# Reshaping a nanobody against a bacterial sigma factor

The target was a bacterial RNA polymerase sigma factor, possibly just one domain of it, and the binder was a 119-residue nanobody. All structures and binding outcomes here are computed predictions, not assay results.

Target sequence: MASDFGCPDQITTLGETEEVLFKSLKKLKRPYQDVIILRKIKDLTIKETAEILGWKESKVKTTLFRGLDALRKQMEKEGYVNEKR

Starting nanobody: QVQLVESGGGLVQAGGSLRLSCAASGYTSSIFSVGWYRQAPGKERELVAGIFIGFGITYYADSVKGRFTISRDNAKNTVYLQMNSLKPEDTAVYYCAAKLRGSKRYRYWGQGTQVTVSS

Structure prediction before any mutation:
Amino acid sequence: MASDFGCPDQITTLGETEEVLFKSLKKLKRPYQDVIILRKIKDLTIKETAEILGWKESKVKTTLFRGLDALRKQMEKEGYVNEKR
Amino acid sequence: QVQLVESGGGLVQAGGSLRLSCAASGYTSSIFSVGWYRQAPGKERELVAGIFIGFGITYYADSVKGRFTISRDNAKNTVYLQMNSLKPEDTAVYYCAAKLRGSKRYRYWGQGTQVTVSS
Repeated sequence: MASDFGCPDQITTLGETEEVLFKSLKKLKRPYQDVIILRKIKDLTIKETAEILGWKESKVKTTLFRGLDALRKQMEKEGYVNEKR
Repeated sequence: QVQLVESGGGLVQAGGSLRLSCAASGYTSSIFSVGWYRQAPGKERELVAGIFIGFGITYYADSVKGRFTISRDNAKNTVYLQMNSLKPEDTAVYYCAAKLRGSKRYRYWGQGTQVTVSS
């Protein structure tokens, strides 16, 4: 990490929130983890994701929506996200 | 490779509102998150609000919860900070910063925009 010392104080808080996002993701139910990873981290299409998971495209859309909500709630539980109105 | 330009700062009376903009250009498709930071004279720079692009998840410092709202243009190149019920304590230079996908440390930073809240 010595190569990154140039801006240590300015990036740690944003980096910490990113680490909490991935930590929170790992606490979710497996289907939520899988669909979020494929769609939002690996940037696969709905169709590609459906094929990999063995799901219909509608299930991918619904599970992703619910999974992202669950991720937000998990991050709130850990004190990093306010509940949105 | 990413440039950020803040705008929308200015002088406003306590209780007033301002909307800051952070316009991104360059290789913006790689942006993983955008955050707003502020620094008052003699104080450390602090995170105010942020958004994880693509996830739609937002977060706020306790001091601004309920008063500030971060949002993103559908075109994905501009992030806004709506600041309501402003207090003199919100006076600072506000910076936006972006972190790219896969990057561990570096953020791209804007030049800053001054917000001054008079009582």

Numbering runs sequentially along each chain, with no antibody scheme applied.

The starting nanobody laid CDR2 against the target's helices. Its F52, F55 and I57 covered a greasy patch formed by target L21, L71 and M75, while Y59 rested on target T17 and the G54 backbone hydrogen-bonded to target K40. From CDR1, F32 met target E18 and F22. In CDR3, K99 formed a salt bridge with target E18, and R105 and R107 reached the target's N-terminal stretch.

Each mutant was built from and compared with the best design so far, the incumbent.

## Mutant 1: S33->W and F55->Y

The S33->W, F55->Y pair was predicted to reduce affinity sharply. Binder S33 had only grazed target L14, while F55 had nestled against target L21, K40 and L71. The mutant had no reliable placement. Either the bulky indole or a hydroxyl among leucines could have been responsible.

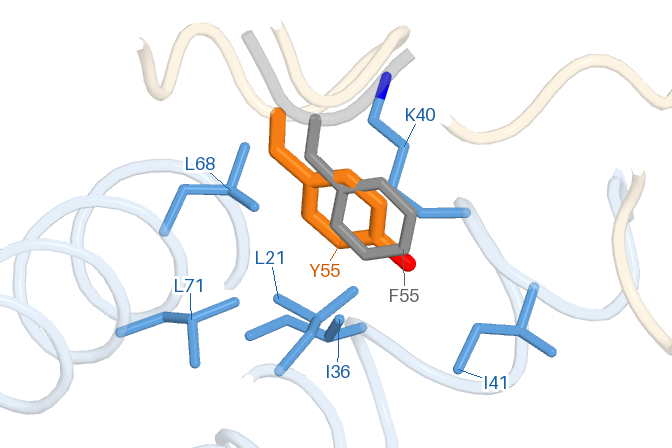
F55->Y near target L21, K40 and L71, with the old side chain gray, the new one orange and target residues blue. Dashes in these pictures mark polar contacts in a single prediction; only those that persist from model to model count as bonds in the text.

## Mutant 2: R105->K

R105->K left predicted binding about level with the incumbent. The CDR3 arginine had lain against target C7, P8 and I11. Lysine kept the charge but found no lasting partner, and in a shifted pose binder S33 gained a hydrogen bond to target E18.

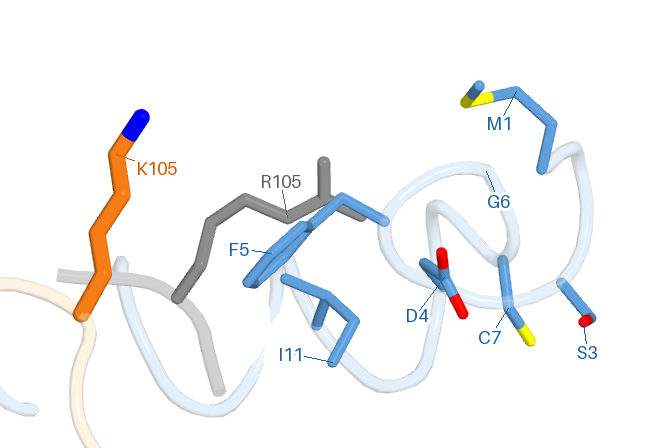
R105->K near the target's N-terminal residues, including F5, C7 and I11.

## Mutant 3: R105->S

Given R105->S, the nanobody was expected to roughly match the incumbent. Serine gave up the charge along with the contacts to target C7, P8 and I11, and the pose moved. Those contacts apparently contributed little.

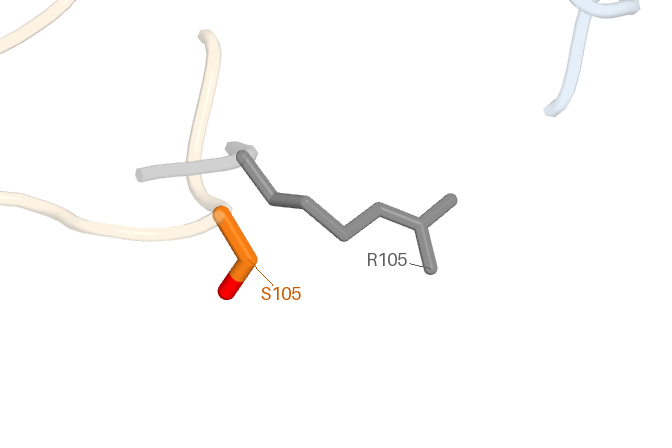
R105->S, with the old binder laid onto the new pose and no target residue close enough to draw.

## Mutant 4: G54->L

Modeling G54->L suggested impaired binding. The CDR2 glycine had hydrogen-bonded through its backbone to target K40, and with leucine no dependable pose emerged. The loop may need glycine's small size or unusual backbone angles here.

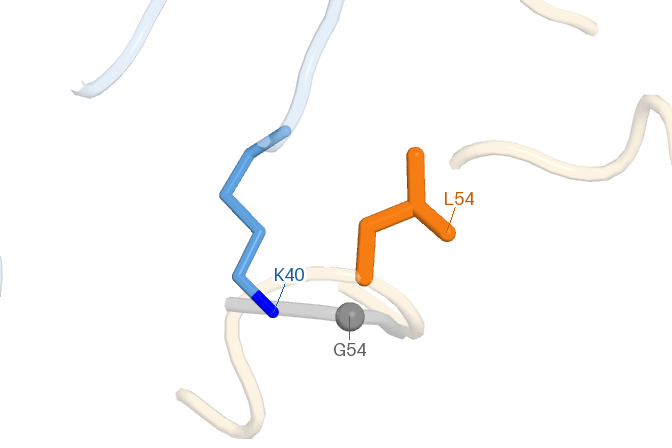
G54->L beside target K40.

## Mutant 5: K104->E and R105->S

Together, K104->E and R105->S were computed to be roughly affinity-neutral. Binder K104 had brushed target I11, and neither replacement held on to the target. The pose shifted and binder F32 left target E18, yet this part of CDR3 seemed indifferent even to charge reversal.

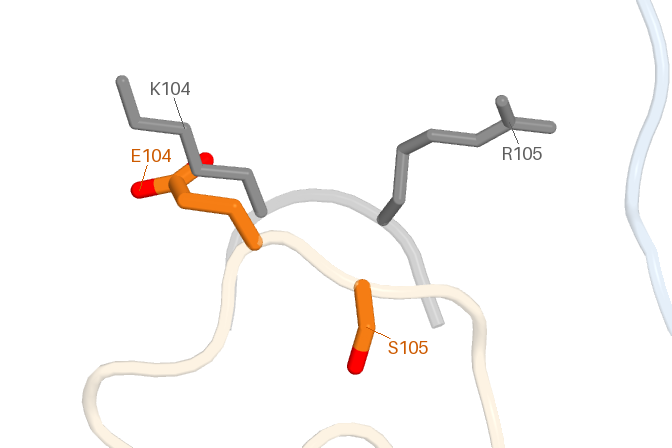
K104->E and R105->S, with the old binder laid onto the new pose and no target residue within drawing range.

## Mutant 6: F32->K and R105->I

With F32->K and R105->I, predicted binding went down. The binder's F32 ring had covered target E18 and F22, and the mutant could not be placed with confidence. Position 105 had tolerated other changes, making the lost ring the likelier cause, though neither substitution was tested alone.

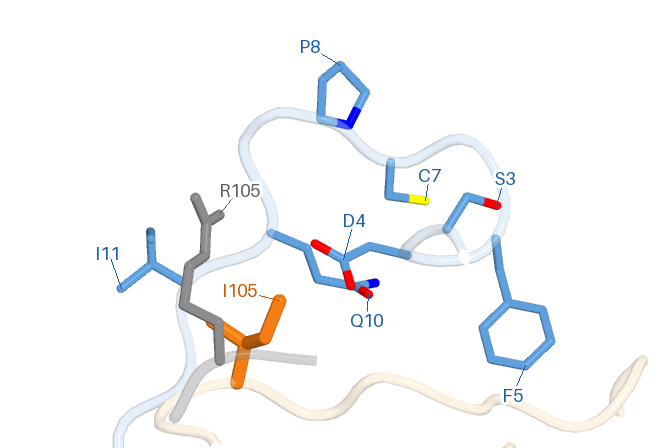
R105->I near target C7, P8 and I11.

## Mutant 7: F32->I and Y59->M

The mutant carrying F32->I and Y59->M was expected to fall short of the incumbent. It removed the binder's rings from target E18 and F22 and from target T17, and its pose was uncertain. Greasy side chains may not substitute for flat aromatic faces, but the two effects could not be separated.

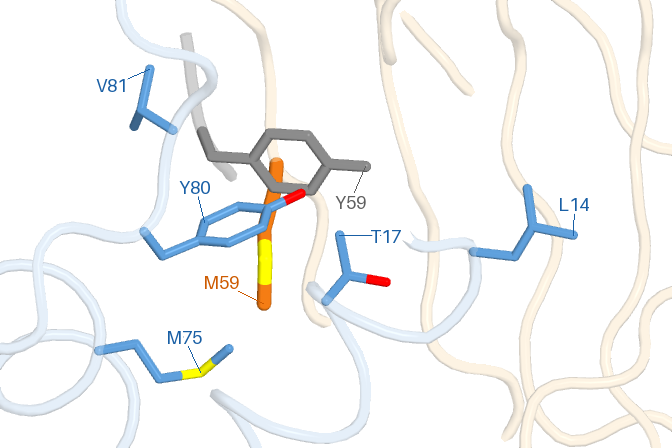
Y59->M near target L14, T17, M75 and Y80.

## Mutant 8: F32->E and K99->W

F32->E with K99->W appeared in the model to impair binding severely. No trustworthy pose remained. The pair put a negative charge where the binder had faced target E18 and removed the lysine that had bridged to it, plausibly turning attraction into repulsion.

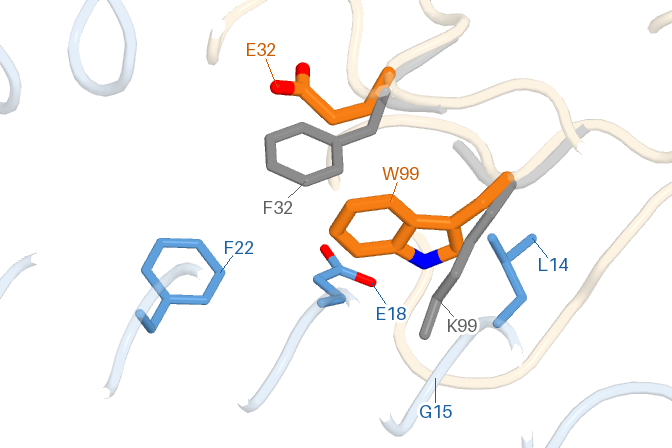
F32->E and K99->W, laid onto the earlier design's pose, near target L14, G15, E18 and F22.

## Mutant 9: F55->L

F55->L was approximately neutral for predicted affinity. Leucine stayed against target L21 and K40 but no longer reached L71, while binder F32 picked up target L21. A smaller nonpolar side chain seemed sufficient at this CDR2 position.

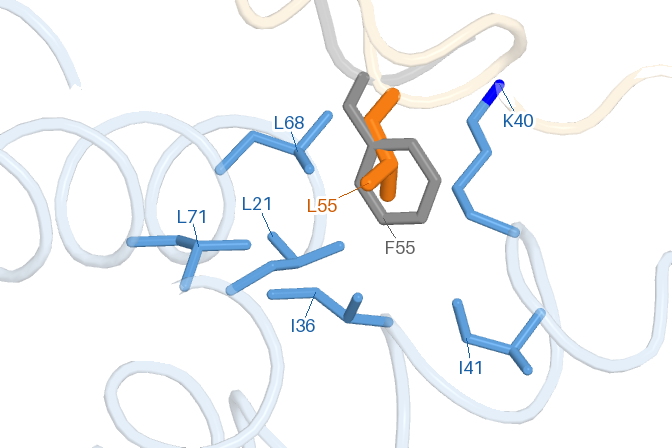
F55->L among target L21, I36, K40 and L71.

## Mutant 10: Y59->F

Y59->F sent predicted binding far above the incumbent's. The ring still rested on target T17, and binder K99 added contact with target G15. That small change hardly explains the size of the gain, though shedding the hydroxyl may have avoided the cost of burying a polar group. This mutant became the incumbent.

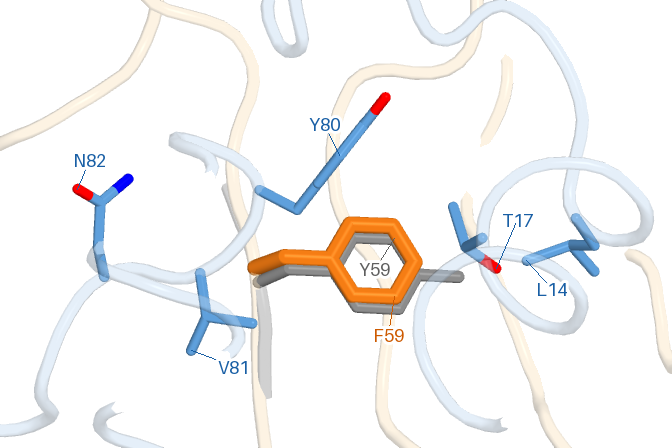
Y59->F near target L14, T17, Y80 and V81.

## Mutant 11: T58->L

Given T58->L, binding was expected to trail the new incumbent's. Binder T58 had touched target K84. In a shifted pose, leucine lay against target V81 and E83, and binder L58 and G56 made backbone hydrogen bonds with those two, respectively. However, binder F52 left target M75 and G54 lost its bond to target K40, perhaps outweighing the gains.

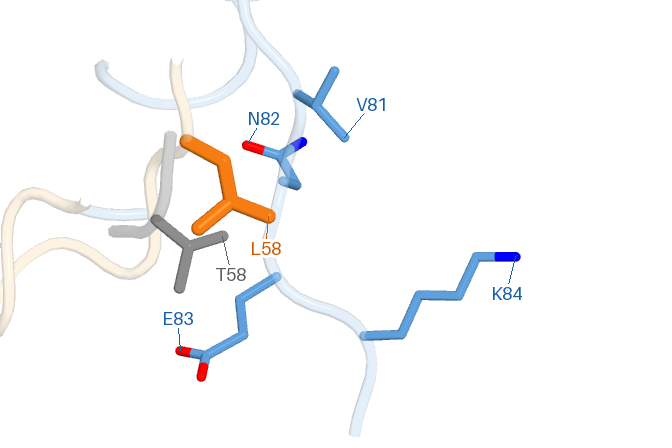
T58->L beside target V81, N82, E83 and K84.

## Mutant 12: T58->L and R105->K

Modeled together, T58->L and R105->K appeared to weaken binding. Leucine again moved to target V81 and E83, while binder F32 lost target F22 and F52 lost target M75. Position 105 had no lasting contact before or after, so the result probably reflected the leucine.

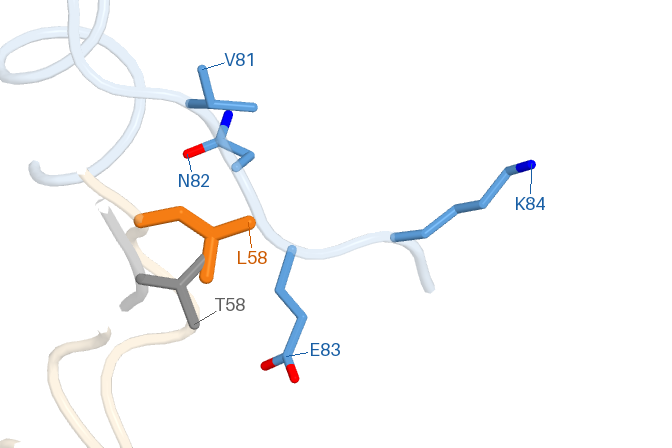
T58->L in this double mutant, with target V81 through K84.

## Mutant 13: T58->L and R107->S

Combining T58->L with R107->S was predicted to reduce affinity. Leucine spread along target V81, N82 and E83, and binder F52 again lost target M75. Serine gave up the contact that R107 made with target L14 in the incumbent, and did not rescue the shifted arrangement.

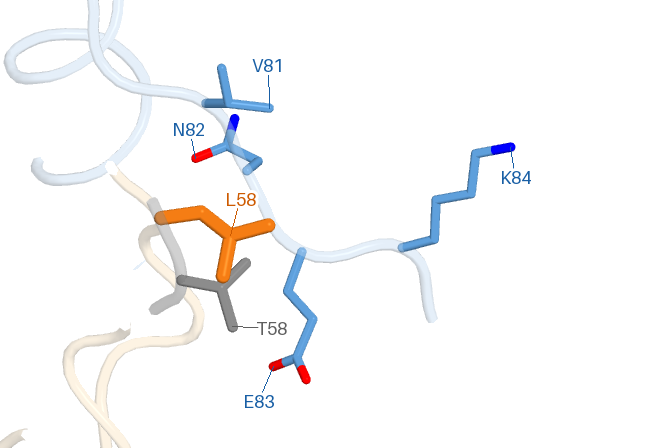
T58->L alongside target V81, N82, E83 and K84.

## Mutant 14: S33->W and L100->G

With S33->W and L100->G, computed binding fell steeply. Tryptophan pressed against target L14 and T17, while glycine gave up a faint touch on target E18. The pose moved, taking binder L47 off target T13 and L14, and F32 off target F22. Both mutants carrying W33 had fared badly, which suggests crowding without proving it.

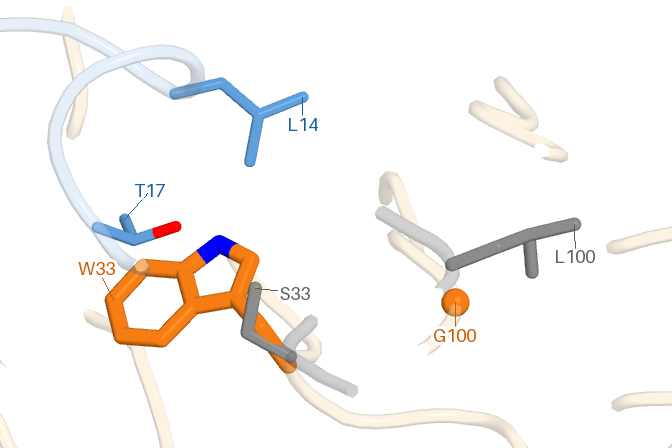
S33->W and L100->G, with target L14 and T17.

## Mutant 15: R105->K

Given R105->K alone, this time with F59 in place, the nanobody was expected to bind about as well as the incumbent. Neither side chain engaged the target consistently, so there was apparently little to lose.

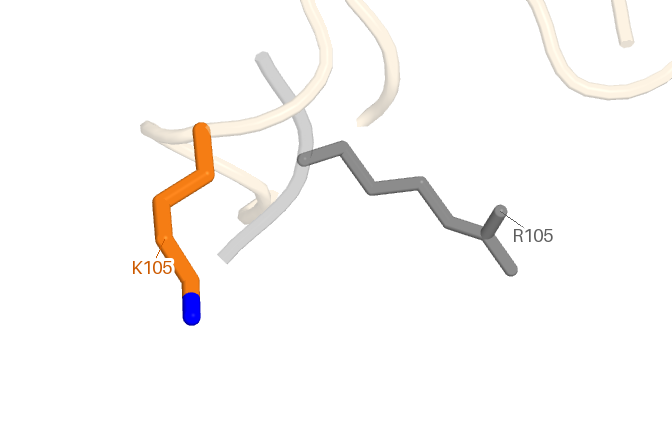
R105->K, with the old binder laid onto the new pose and no target residue near enough to show.

## Mutant 16: F32->Y and G54->M

The model of F32->Y plus G54->M pointed to much weaker binding. It offered no credible pose. Tyrosine added a hydroxyl to the ring facing target E18 and F22, and methionine added bulk beside target K40. The latter echoed G54->L, although the tyrosine may also have contributed.

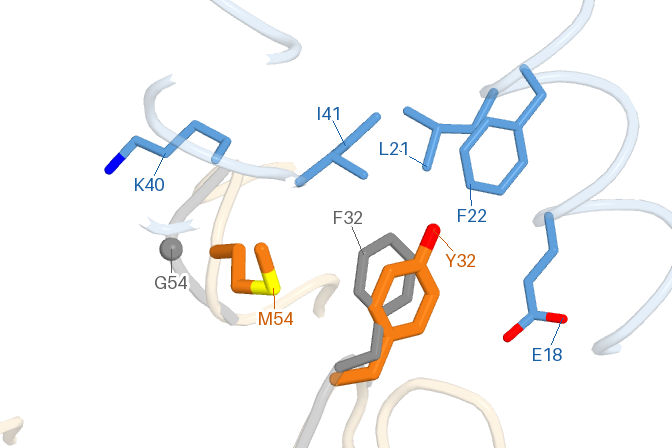
F32->Y and G54->M near target E18, L21, F22 and K40.

## Mutant 17: I51->K and T58->L

I51->K with T58->L was predicted to enhance affinity. Binder I51 had made no lasting contact, but lysine formed a salt bridge with target E83. Leucine again paired its backbone with target V81, and binder F52 traded target M75 for Y80. Since T58->L alone had lost ground, the added charge pair probably made the shifted pose worthwhile. Both substitutions entered the incumbent.

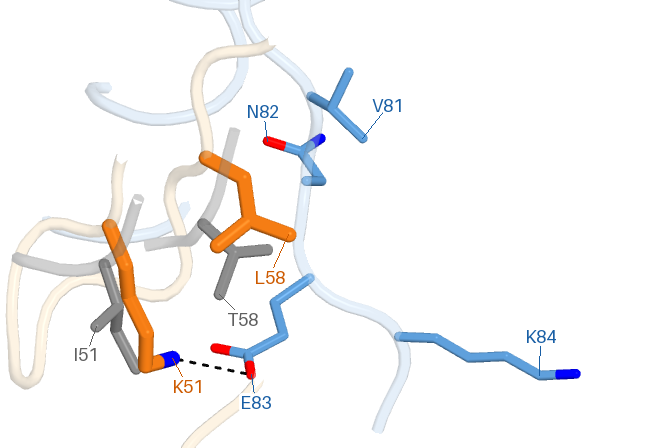
I51->K and T58->L beside target V81, N82, E83 and K84.

## Mutant 18: K99->N and R107->S

With K99->N and R107->S, predicted binding rose above the incumbent's. Asparagine replaced the salt bridge to target E18 with a hydrogen bond and stayed against target L14, while serine dropped a marginal contact with target T13. Binder S33 also bonded to target E18, and F32 left target I41 and regained F22. The shorter side chain at 99 may have let CDR1 settle, but neither substitution was isolated. Both were kept.

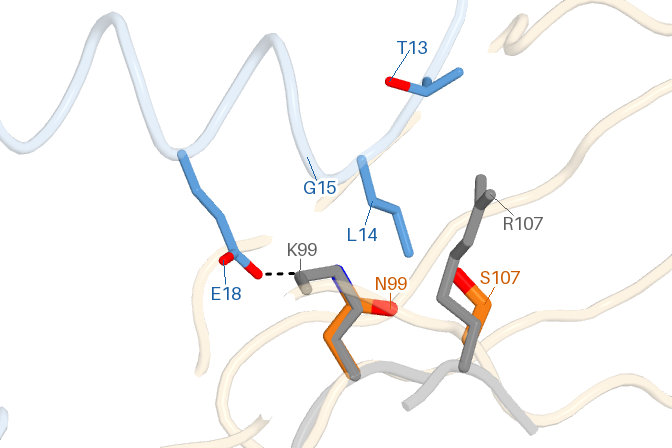
K99->N and R107->S near target T13, L14, G15 and E18.

## The overall best

Mutant 18 finished on top, carrying I51->K, T58->L, Y59->F, K99->N and R107->S. It was predicted to bind far better than the start, with a confidently modeled interface.

Final nanobody: QVQLVESGGGLVQAGGSLRLSCAASGYTSSIFSVGWYRQAPGKERELVAGKFIGFGILFYADSVKGRFTISRDNAKNTVYLQMNSLKPEDTAVYYCAANLRGSKRYSYWGQGTQVTVSS

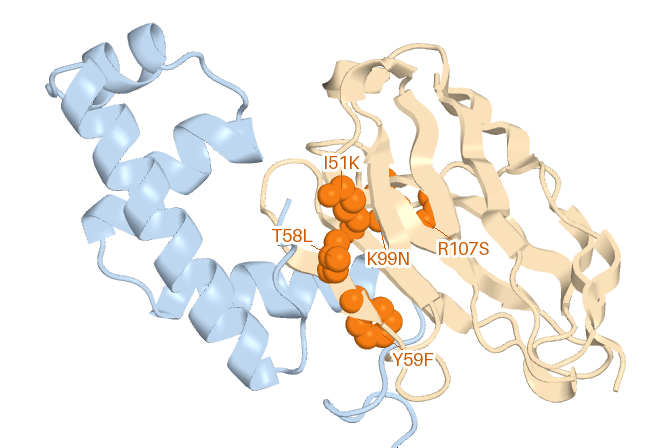
The final complex, with the target pale blue, the binder pale orange and side chains that differ from the start as orange spheres.

## What this target wants

The predictions favor a nonpolar CDR2 core. In the final design, binder F52, F55 and I57 covered target L21, L71, M75 and Y80, with leucine tolerated at 55 in an earlier mutant. Phenylalanine was strongly preferred to tyrosine at binder position 59, against target T17. Binder F32 also looks worth keeping against target F22, although it was only ever replaced in double mutants.

Around that core, the models favor matched polar partners: binder S33 and N99 for target E18, and G54 for a backbone bond to target K40. Binder K51 paired with target E83, supporting L58 along the target's C-terminal loop. Binder R101 bridged to target D43 and framework Y37 and L47 held the stretch around target L14, but those positions were never varied.

The predictions argue against bulk at binder position 54 and against L58 without K51. Less certainly, they disfavor tryptophan at 33 and an acidic residue facing target E18. The substitutions tried at binder positions 104 and 105 offered no predicted gain.